Mutational analysis of a minibinder against a putative acyl-CoA thioester hydrolase

The target was a putative acyl-CoA thioester hydrolase with the sequence: MPGKQHEVNFRFLAQPTDVNFGGKVHGGMVMKWIDQAGYACAVAWSGAYCVTASVSGIQFVKPILIGDMVTVRARLIHTGRSSMHMAVDVLARDLRSDEHRLATSCVMVFVALDAPEGKPTPVPTWQPRDDHERLLQEQAMKLMNLSKEMEQLVDAHVAEGV

The starting design was a 70-residue minibinder with the sequence: EEIEVSSSGDGLRSLLSILERQLRELDAMEADSEESRRRKRAQRRGLLQLIEWVSRALENGEVEVTIVEN

Predicted starting complex, target first:
């Protein structure tokens, strides 16, 4: 049901096929997990076909090792008219320990479309339910503004470097 | 009410149904240019991978998926 499902969690063991050198999960694999979890959450919220508009603030903080229990958590933290801002976190835990590590975090923006390669379509409005969620929404809005400033800086750099 | 966290089949089956519909819609779309065909292939690949993730969670539990509702 659109407008109800605002968080999706994927939980699995990191497999030998997920790693590259040194028994650590490759960053490209982590980014694939993030995109899939974010998309699933966007579809769950909107019921619509979605596209990724941006990925911001990605931080690879800690490694993920073979055999870790991985949790990929996508949470809706802000909506525009047709856009959905997702906080996506990757947590890792050694099964022999109760220590959870924040391995990777970012904010993603998805846009709902009325058909594949169609036009943006409205999504249900998400409202924060408590002070914690209000803080998350504020952080998403600040990141959106910083991303606009970075686009302007990049555009100026490209113009100069002609 | 509080946040409902569910690994139940209802939420997962609903998500899978939406994704499968999206795949059918994508496959029915005509692609007239090489760029459009390339985008369609990439989108299809992504949908298939996600459908696999959700399907495995429903079948055998190697991937656990939980959905939180208001």
């Amino acid at each position: 049901m659109p407008g109800k499902q605002h968080e999706v969690n994927f939980r699995f063991l990191a497999q030998p096929t997920d790693v590259n050198f040194g028994g650590k999960v490759h960053g490209g694999m982590v980014m694939k997990w993030i995109d899939q979890a974010g998309y699933a959450c966007a579809v769950a919220w909107s019921g619509a076909y979605c596209v990724t508009a941006s990925v911001s603030g990605i931080q690879f903080v800690k490694p993920i090792l073979i055999g870790d229990m991985v949790t990929v958590r996508a949470r809706l933290i802000h909506t525009g008219r047709s856009s959905m801002h997702m906080a996506v976190d990757v947590l890792a835990r050694d099964l022999r320990s109760d220590e959870h590590r924040l391995a990777t975090s970012c904010v993603m923006v998805f846009v709902a479309l009325d058909a594949p390669e169609g036009k943006p379509t409205p999504v249900p409005t998400w409202q924060p339910r408590d002070d914690h969620e209000r803080l998350l929404q504020e952080q998403a809005m600040k990141l959106m503004n910083l991303s606009k400033e970075m686009e302007q800086l990049v555009d100026a750099h490209v113009a100069e470097g002609v | 009410e509080e946040i409902e966290v569910s690994s139940s089949g209802d939420g997962l089956r609903s998500l899978l149904s939406i994704l499968e519909r999206q795949l059918r819609e994508l496959d029915a779309m005509e692609a007239d240019s090489e760029e459009s065909r390339r985008r369609k292939r990439a989108q299809r690949r992504g949908l298939l991978q996600l459908i696999e993730w959700v399907s495995r969670a429903l079948e055998n539990g190697e991937v656990e998926v939980t959905i939180v509702e208001n």

All structures and outcomes reported here were predicted by computation, and none was verified by measurement.

1. The first variant carried Ala42Tyr in the binder's second helix, where alanine had no stable contact with the target. Predicted binding was reduced relative to the starting design, and alanine was kept. The tyrosine found no steady partner either, so the contacts did not explain the loss.

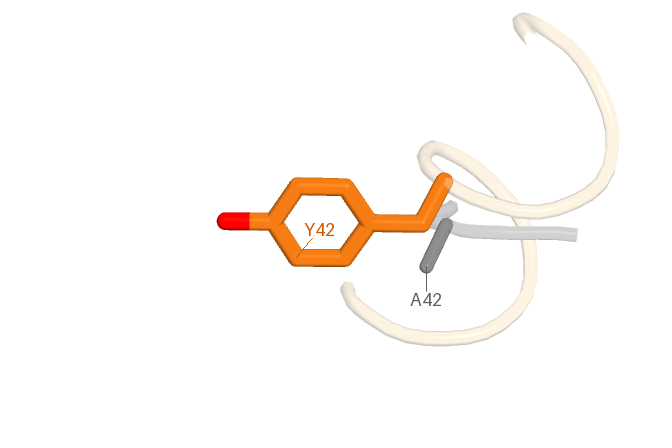
The binder mutation Ala42Tyr, with the old side chain in gray and the new one in orange; target residues, blue in the close-ups, are too distant to appear here. Only one of the repeated predictions is pictured each time, with dashes for its possible hydrogen bonds; the description keeps to bonds found in a majority of the models.

2. Val65Thr altered a residue of the binder's second strand that rested against target Phe10. The modelled interaction became weaker, and the mutation was discarded. Threonine left Phe10 and only grazed target Asn9, while the binder's first helix lost some of its packing. Since valine and threonine are similar in shape, the likely cause was the replacement of a methyl group by a hydroxyl beside an aromatic ring.

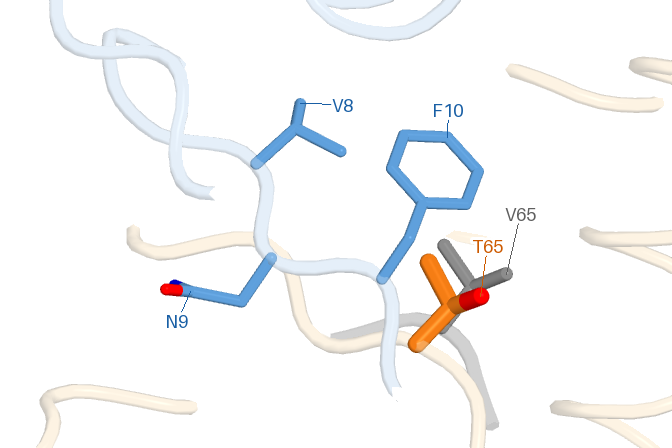
Binder Val65Thr with target Val8, Asn9 and Phe10.

3. Glu62Asp shortened an acidic residue in a binder loop that made only marginal contact with target Arg11 and Phe12. Predicted binding improved, and this variant became the best design so far. Aspartate kept the negative charge and the same faint contacts, leaving the gain without an evident explanation at the interface.

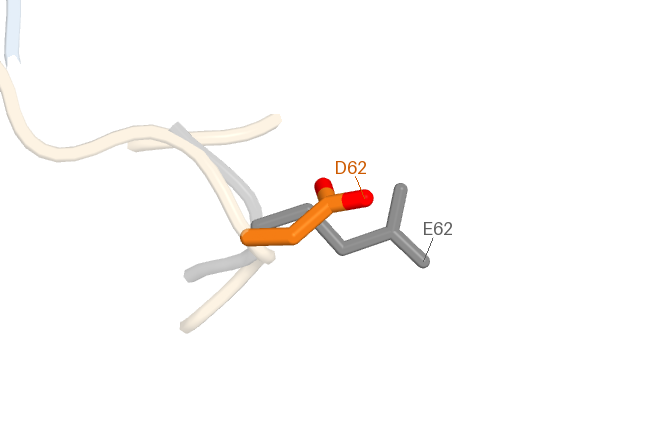
Binder Glu62Asp, with no target residue near enough to be drawn.

4. In the binder's second helix, Gln43Val replaced a glutamine that was hydrogen-bonded to target Tyr49. The variant was expected to be a weaker binder than the best design so far and was set aside. Valine merely brushed target Tyr39. The binder's first helix gained hydrogen bonds to Tyr49 but lost those to target Tyr39 and the Gly47 backbone. A short, β-branched side chain, which is generally unfavorable in a helix, may have disturbed the way both helices sat on the target.

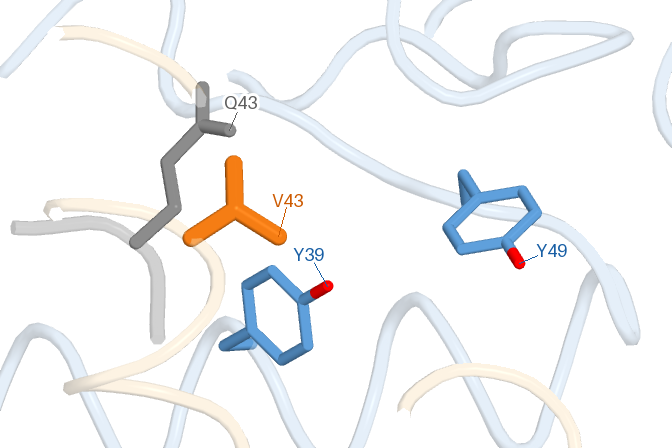
Binder Gln43Val with target Tyr39 and Tyr49.

5. Gly46His added a side chain to the binder's second helix at a point that scarcely reached target Gln36. Predicted binding was essentially unchanged, so glycine stayed. The histidine lay against target Tyr39, while binder Leu19 lost its contact with that ring. Exchanging one packing partner for another probably brought little net benefit.

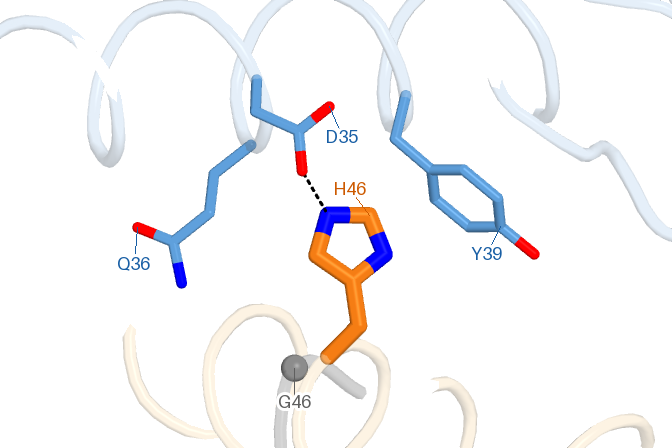
Binder Gly46His with target Asp35, Gln36 and Tyr39.

6. Gln22Met changed a residue of the binder's first helix that formed hydrogen bonds with target Tyr39 and the Ala48 backbone, and also leaned on target Tyr49. The modelled interaction weakened, and glutamine was retained. Methionine packed against target Val43, Ala48 and Tyr49, with a backbone hydrogen bond to the last, but the glutamine's hydrogen bonds were gone. Binder Leu15, Ile18 and Leu19 also lost packing. The added nonpolar contact apparently could not replace an amide able to bond to the target backbone.

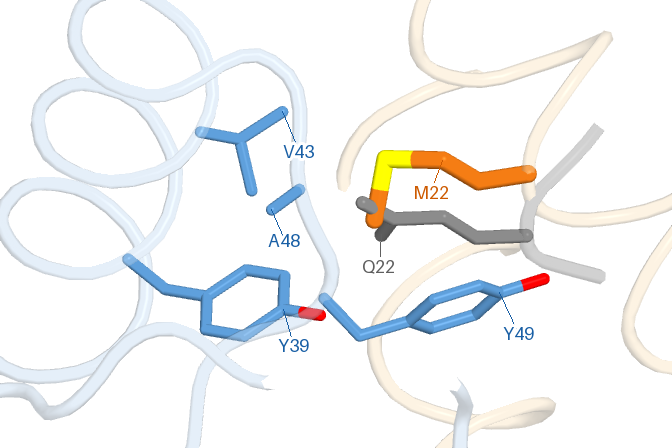
Binder Gln22Met with target Tyr39, Val43, Ala48 and Tyr49.

7. Near the end of the binder's second strand, Glu69Ala truncated a side chain that lay along target Lys4 and Gln5 and was hydrogen-bonded to the latter. Predicted binding fell, and the mutation was not carried forward. Alanine still touched Gln5 but had neither the hydrogen bond nor the contact with Lys4. This polar, positively charged segment of the target seemed to favor a longer, acidic partner.

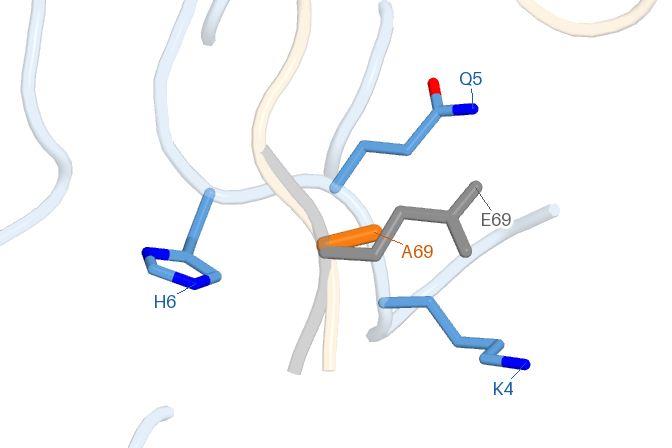
Binder Glu69Ala with target Lys4, Gln5 and His6.

8. Thr66Asn lay in the same binder strand, where threonine paired backbone to backbone with target Asn9 and made a further hydrogen bond to it. The modelled interaction was about as strong as before, and threonine remained. Asparagine preserved only the backbone pairing, which suggested that the main chain mattered more here than the additional bond.

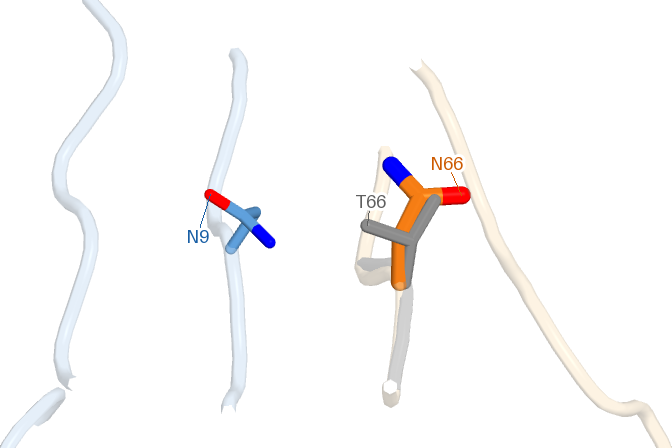
Binder Thr66Asn with target Asn9.

9. Ile18Leu exchanged one isomer for another in the binder's first helix, at a position in contact with target Val43 and Gly47. This variant was expected to be a stronger binder and became the best design so far, with Leu18 joining Asp62. Leucine touched the same residues, while binder Gln22 gained contact with target Val43, as did binder Val63 with target Phe12. Moving the branch away from the backbone may have suited the helix and allowed a closer fit to this nonpolar patch.

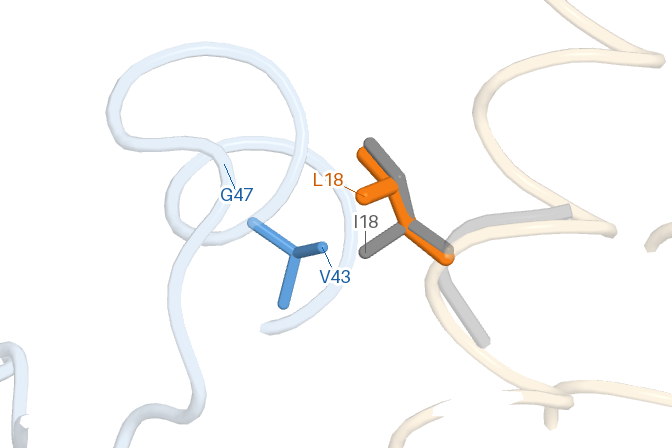
Binder Ile18Leu with target Val43 and Gly47.

10. Gln22Met was next examined in the binder containing Leu18. Here the glutamine was hydrogen-bonded to target Tyr39 and the Ala48 backbone and lay against target Val43 and Tyr49. Predicted binding was reduced, and the variant was dropped. Methionine kept the packing and made a backbone hydrogen bond to Tyr49, but the amide's bonds disappeared, and binder Leu15 and Leu19 lost contacts with the target helix. A similar result in both backgrounds supported a preference for a polar side chain at this position.

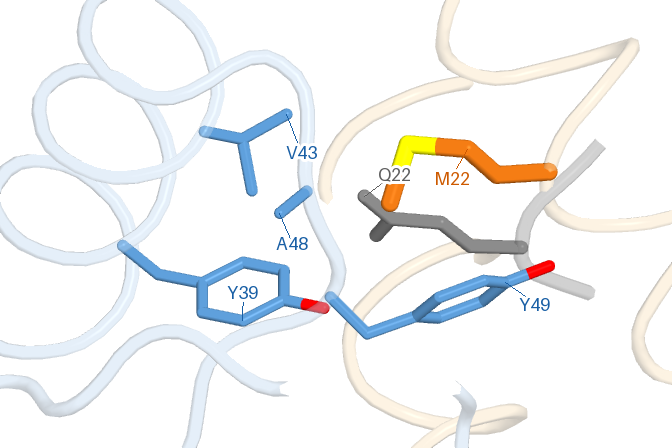
Binder Gln22Met with target Tyr39, Val43, Ala48 and Tyr49.

11. Further along the binder's first helix, Leu26Ile replaced a leucine that sat against target Pro116. The result was a weaker modelled interaction, and leucine was kept. Isoleucine reached both Pro116 and Tyr49 of the target, but binder Leu47 lost contact with target Tyr39. As inferred at binder positions 18 and 43, β-branching may have been poorly suited to the helix.

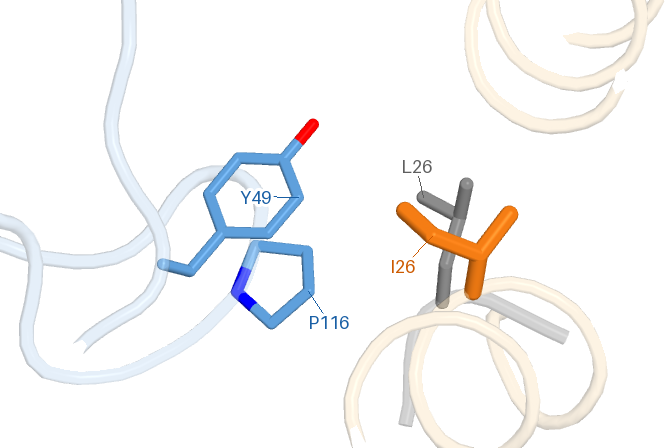
Binder Leu26Ile with target Tyr49 and Pro116.

12. Ser36Asn enlarged a residue of the binder's second helix that made glancing contact with target Glu117. Predicted binding declined, so serine was retained. Asparagine had no persistent contact with the target, and the loss of so slight an interaction did not clearly account for the outcome.

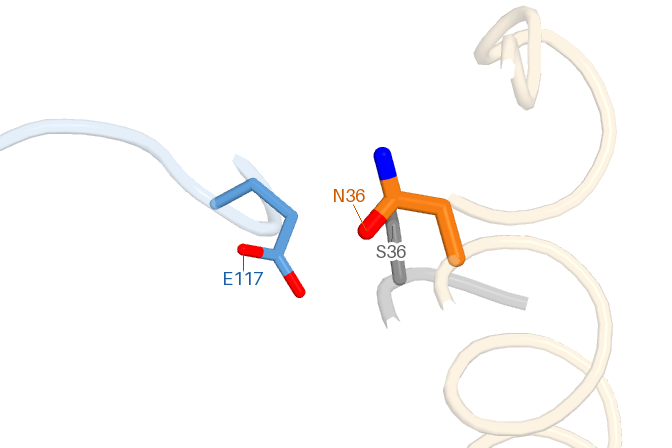
Binder Ser36Asn with target Glu117.

13. Trp53Met replaced a large aromatic residue of the binder's second helix that contacted target Phe10, Phe12, Trp33 and Gln36. The modelled interaction grew stronger, and Met53 was added to the best design so far. Methionine retained only the contact with Phe10, and binder Leu50 no longer touched target Gln36, so the contacts alone did not explain the gain. Possibly a flexible, nonpolar side chain fitted beside Phe10 with less strain than the rigid indole.

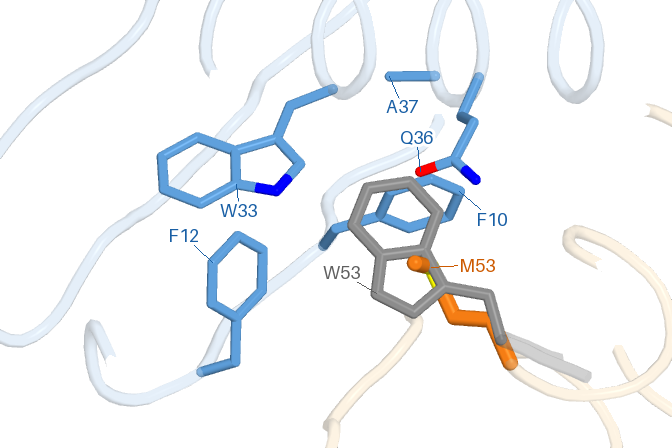
Binder Trp53Met with target Phe10, Phe12, Trp33, Gln36 and Ala37.

14. Gln22Asn and Glu25Asp together shortened two side chains of the binder's first helix. Gln22 had been hydrogen-bonded to target Tyr39 and the Ala48 backbone and had packed against target Val43 and Tyr49, while Glu25 had rested on target Pro116. Predicted binding improved, and both mutations were carried forward. Asn22 kept the Ala48 bond and the Tyr49 contact but gave up Tyr39 and Val43, and Asp25 stayed on Pro116. Elsewhere, binder Leu15 gained contact with target Ala40, and binder Glu69 traded its hydrogen bond to target Gln5 for packing against Lys4. The shorter side chains may have let the helix settle more closely while preserving their chemistry, although neither mutation could be credited separately.

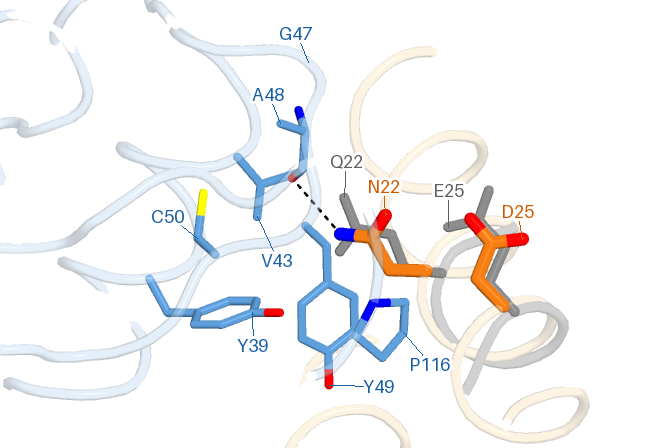
Binder Gln22Asn and Glu25Asp with target Tyr39, Val43, Gly47, Ala48, Tyr49, Cys50 and Pro116.

15. Met53His changed the methionine of the binder's second helix that lay against target Phe10. This variant was expected to bind more weakly than the best design so far, and methionine stayed. Histidine formed a hydrogen bond with target Gln36 but no longer packed against Phe10, and binder Asn70 lost its hydrogen bond to target Arg129. Nonpolar contact with Phe10, which both tryptophan and methionine had provided, appeared to be worth more than the new polar bond.

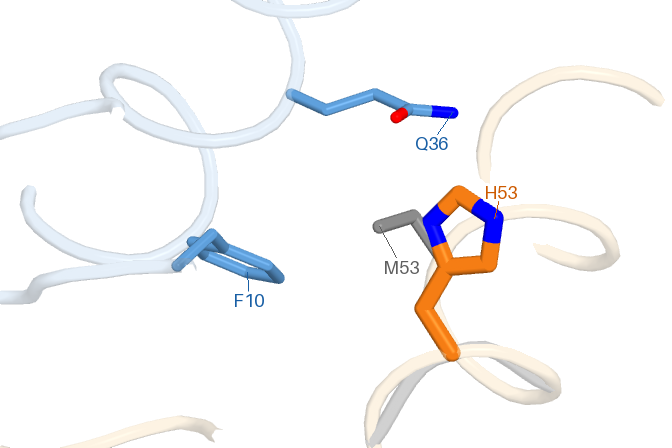
Binder Met53His with target Phe10 and Gln36.

16. In the binder's second strand, Ile67Tyr replaced an isoleucine in contact with target Gln5. Predicted binding was reduced, and the mutation was rejected. Tyrosine touched target Val8 as well as Gln5, and binder Leu50 and Met53 gained contact with target Gln36. However, binder Leu15 parted from target Ala44, and binder Glu69 from target Lys4. The bulky ring may have gained its contacts at the expense of the surrounding fit.

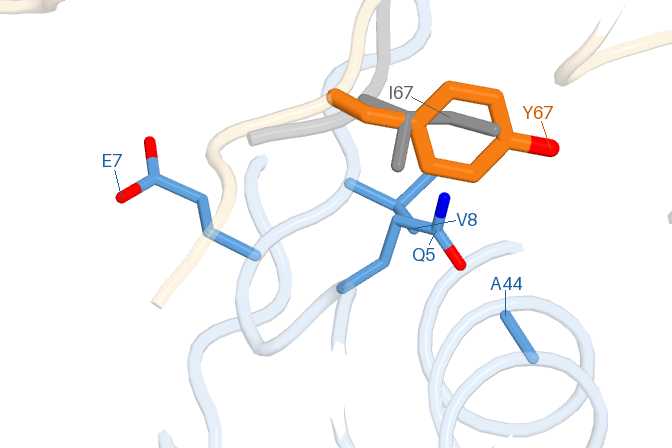
Binder Ile67Tyr with target Gln5, Glu7, Val8 and Ala44.

17. Gln43His replaced the glutamine of the binder's second helix that was hydrogen-bonded to target Tyr49. The modelled interaction showed no appreciable change, and glutamine was kept. Histidine only skimmed target Tyr49 and Val51, without the hydrogen bond. That bond therefore seemed dispensable, and the earlier loss with valine more probably reflected side-chain shape or lack of polarity.

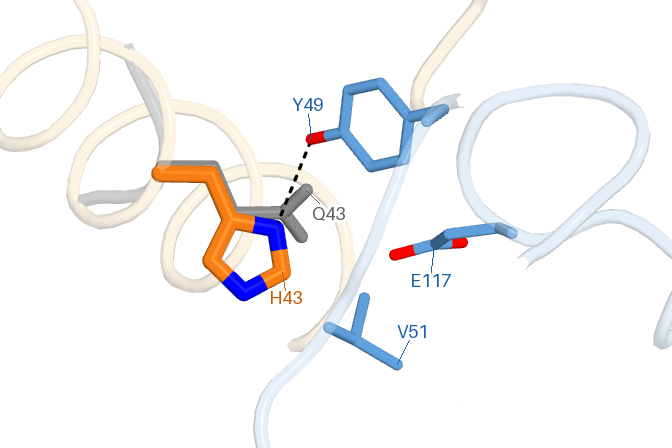
Binder Gln43His with target Tyr49, Val51 and Glu117.

The best design overall was variant 14, which combined Ile18Leu, Gln22Asn, Glu25Asp, Trp53Met and Glu62Asp. It was expected to be a far stronger binder than the starting design, and its interface was predicted with confidence.

Its sequence was: EEIEVSSSGDGLRSLLSLLERNLRDLDAMEADSEESRRRKRAQRRGLLQLIEMVSRALENGDVEVTIVEN

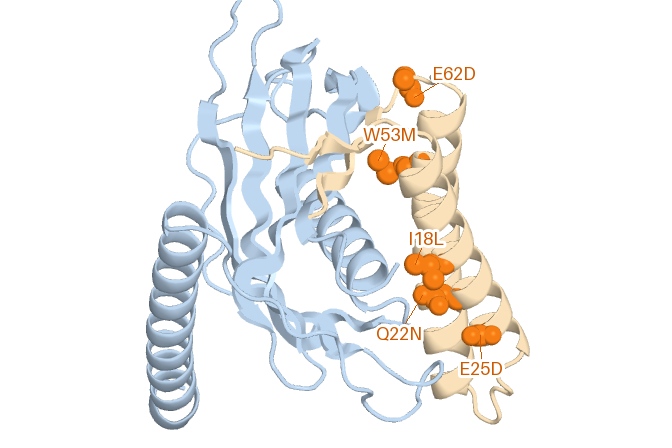
The whole final complex, with the target in pale blue, the binder in pale orange and the side chains that differ from the starting design as orange spheres.

Taken together, the predictions favored a nonpolar center to the interface. Binder Leu15, Leu18, Leu19, Leu47 and Leu50 covered the target surface formed by Tyr39, Ala40, Val43 and Ala44, while binder Leu50, Met53 and Val65 gathered around target Phe10. Leucine was preferred to isoleucine at binder position 18, methionine to tryptophan or histidine at 53, and valine to threonine at 65.

On one side of this center, the favored design held the target's loops. Binder Arg21 and Asn22 bonded to the backbone of target Gly47 and Ala48, binder Asp25, Leu26 and Met29 lay against target Pro116, and binder Arg39 formed a salt bridge with target Glu117. The predictions preferred an amide at binder position 22, best as asparagine accompanied by Asp25, and accepted glutamine or histidine at 43. On the other side, binder residues 64 to 70 paired through their backbone with the target segment from Lys4 to Arg11. Acidic side chains met basic ones there, with binder Glu64 at target Arg11 and binder Glu69 at target Lys4. Aspartate was favored at nearby binder position 62 for reasons that remained unclear.

The predictions argued against polar substitutions facing target Phe10, β-branched residues at binder helix positions 18, 26 and 43, methionine at 22, tyrosine at 67 and truncation of Glu69. They also disfavored the larger residues tried at peripheral binder positions 36 and 42. Additional contacts were an unreliable guide to predicted binding, which improved with side chains of equal or smaller size that preserved the polar or nonpolar character of their position.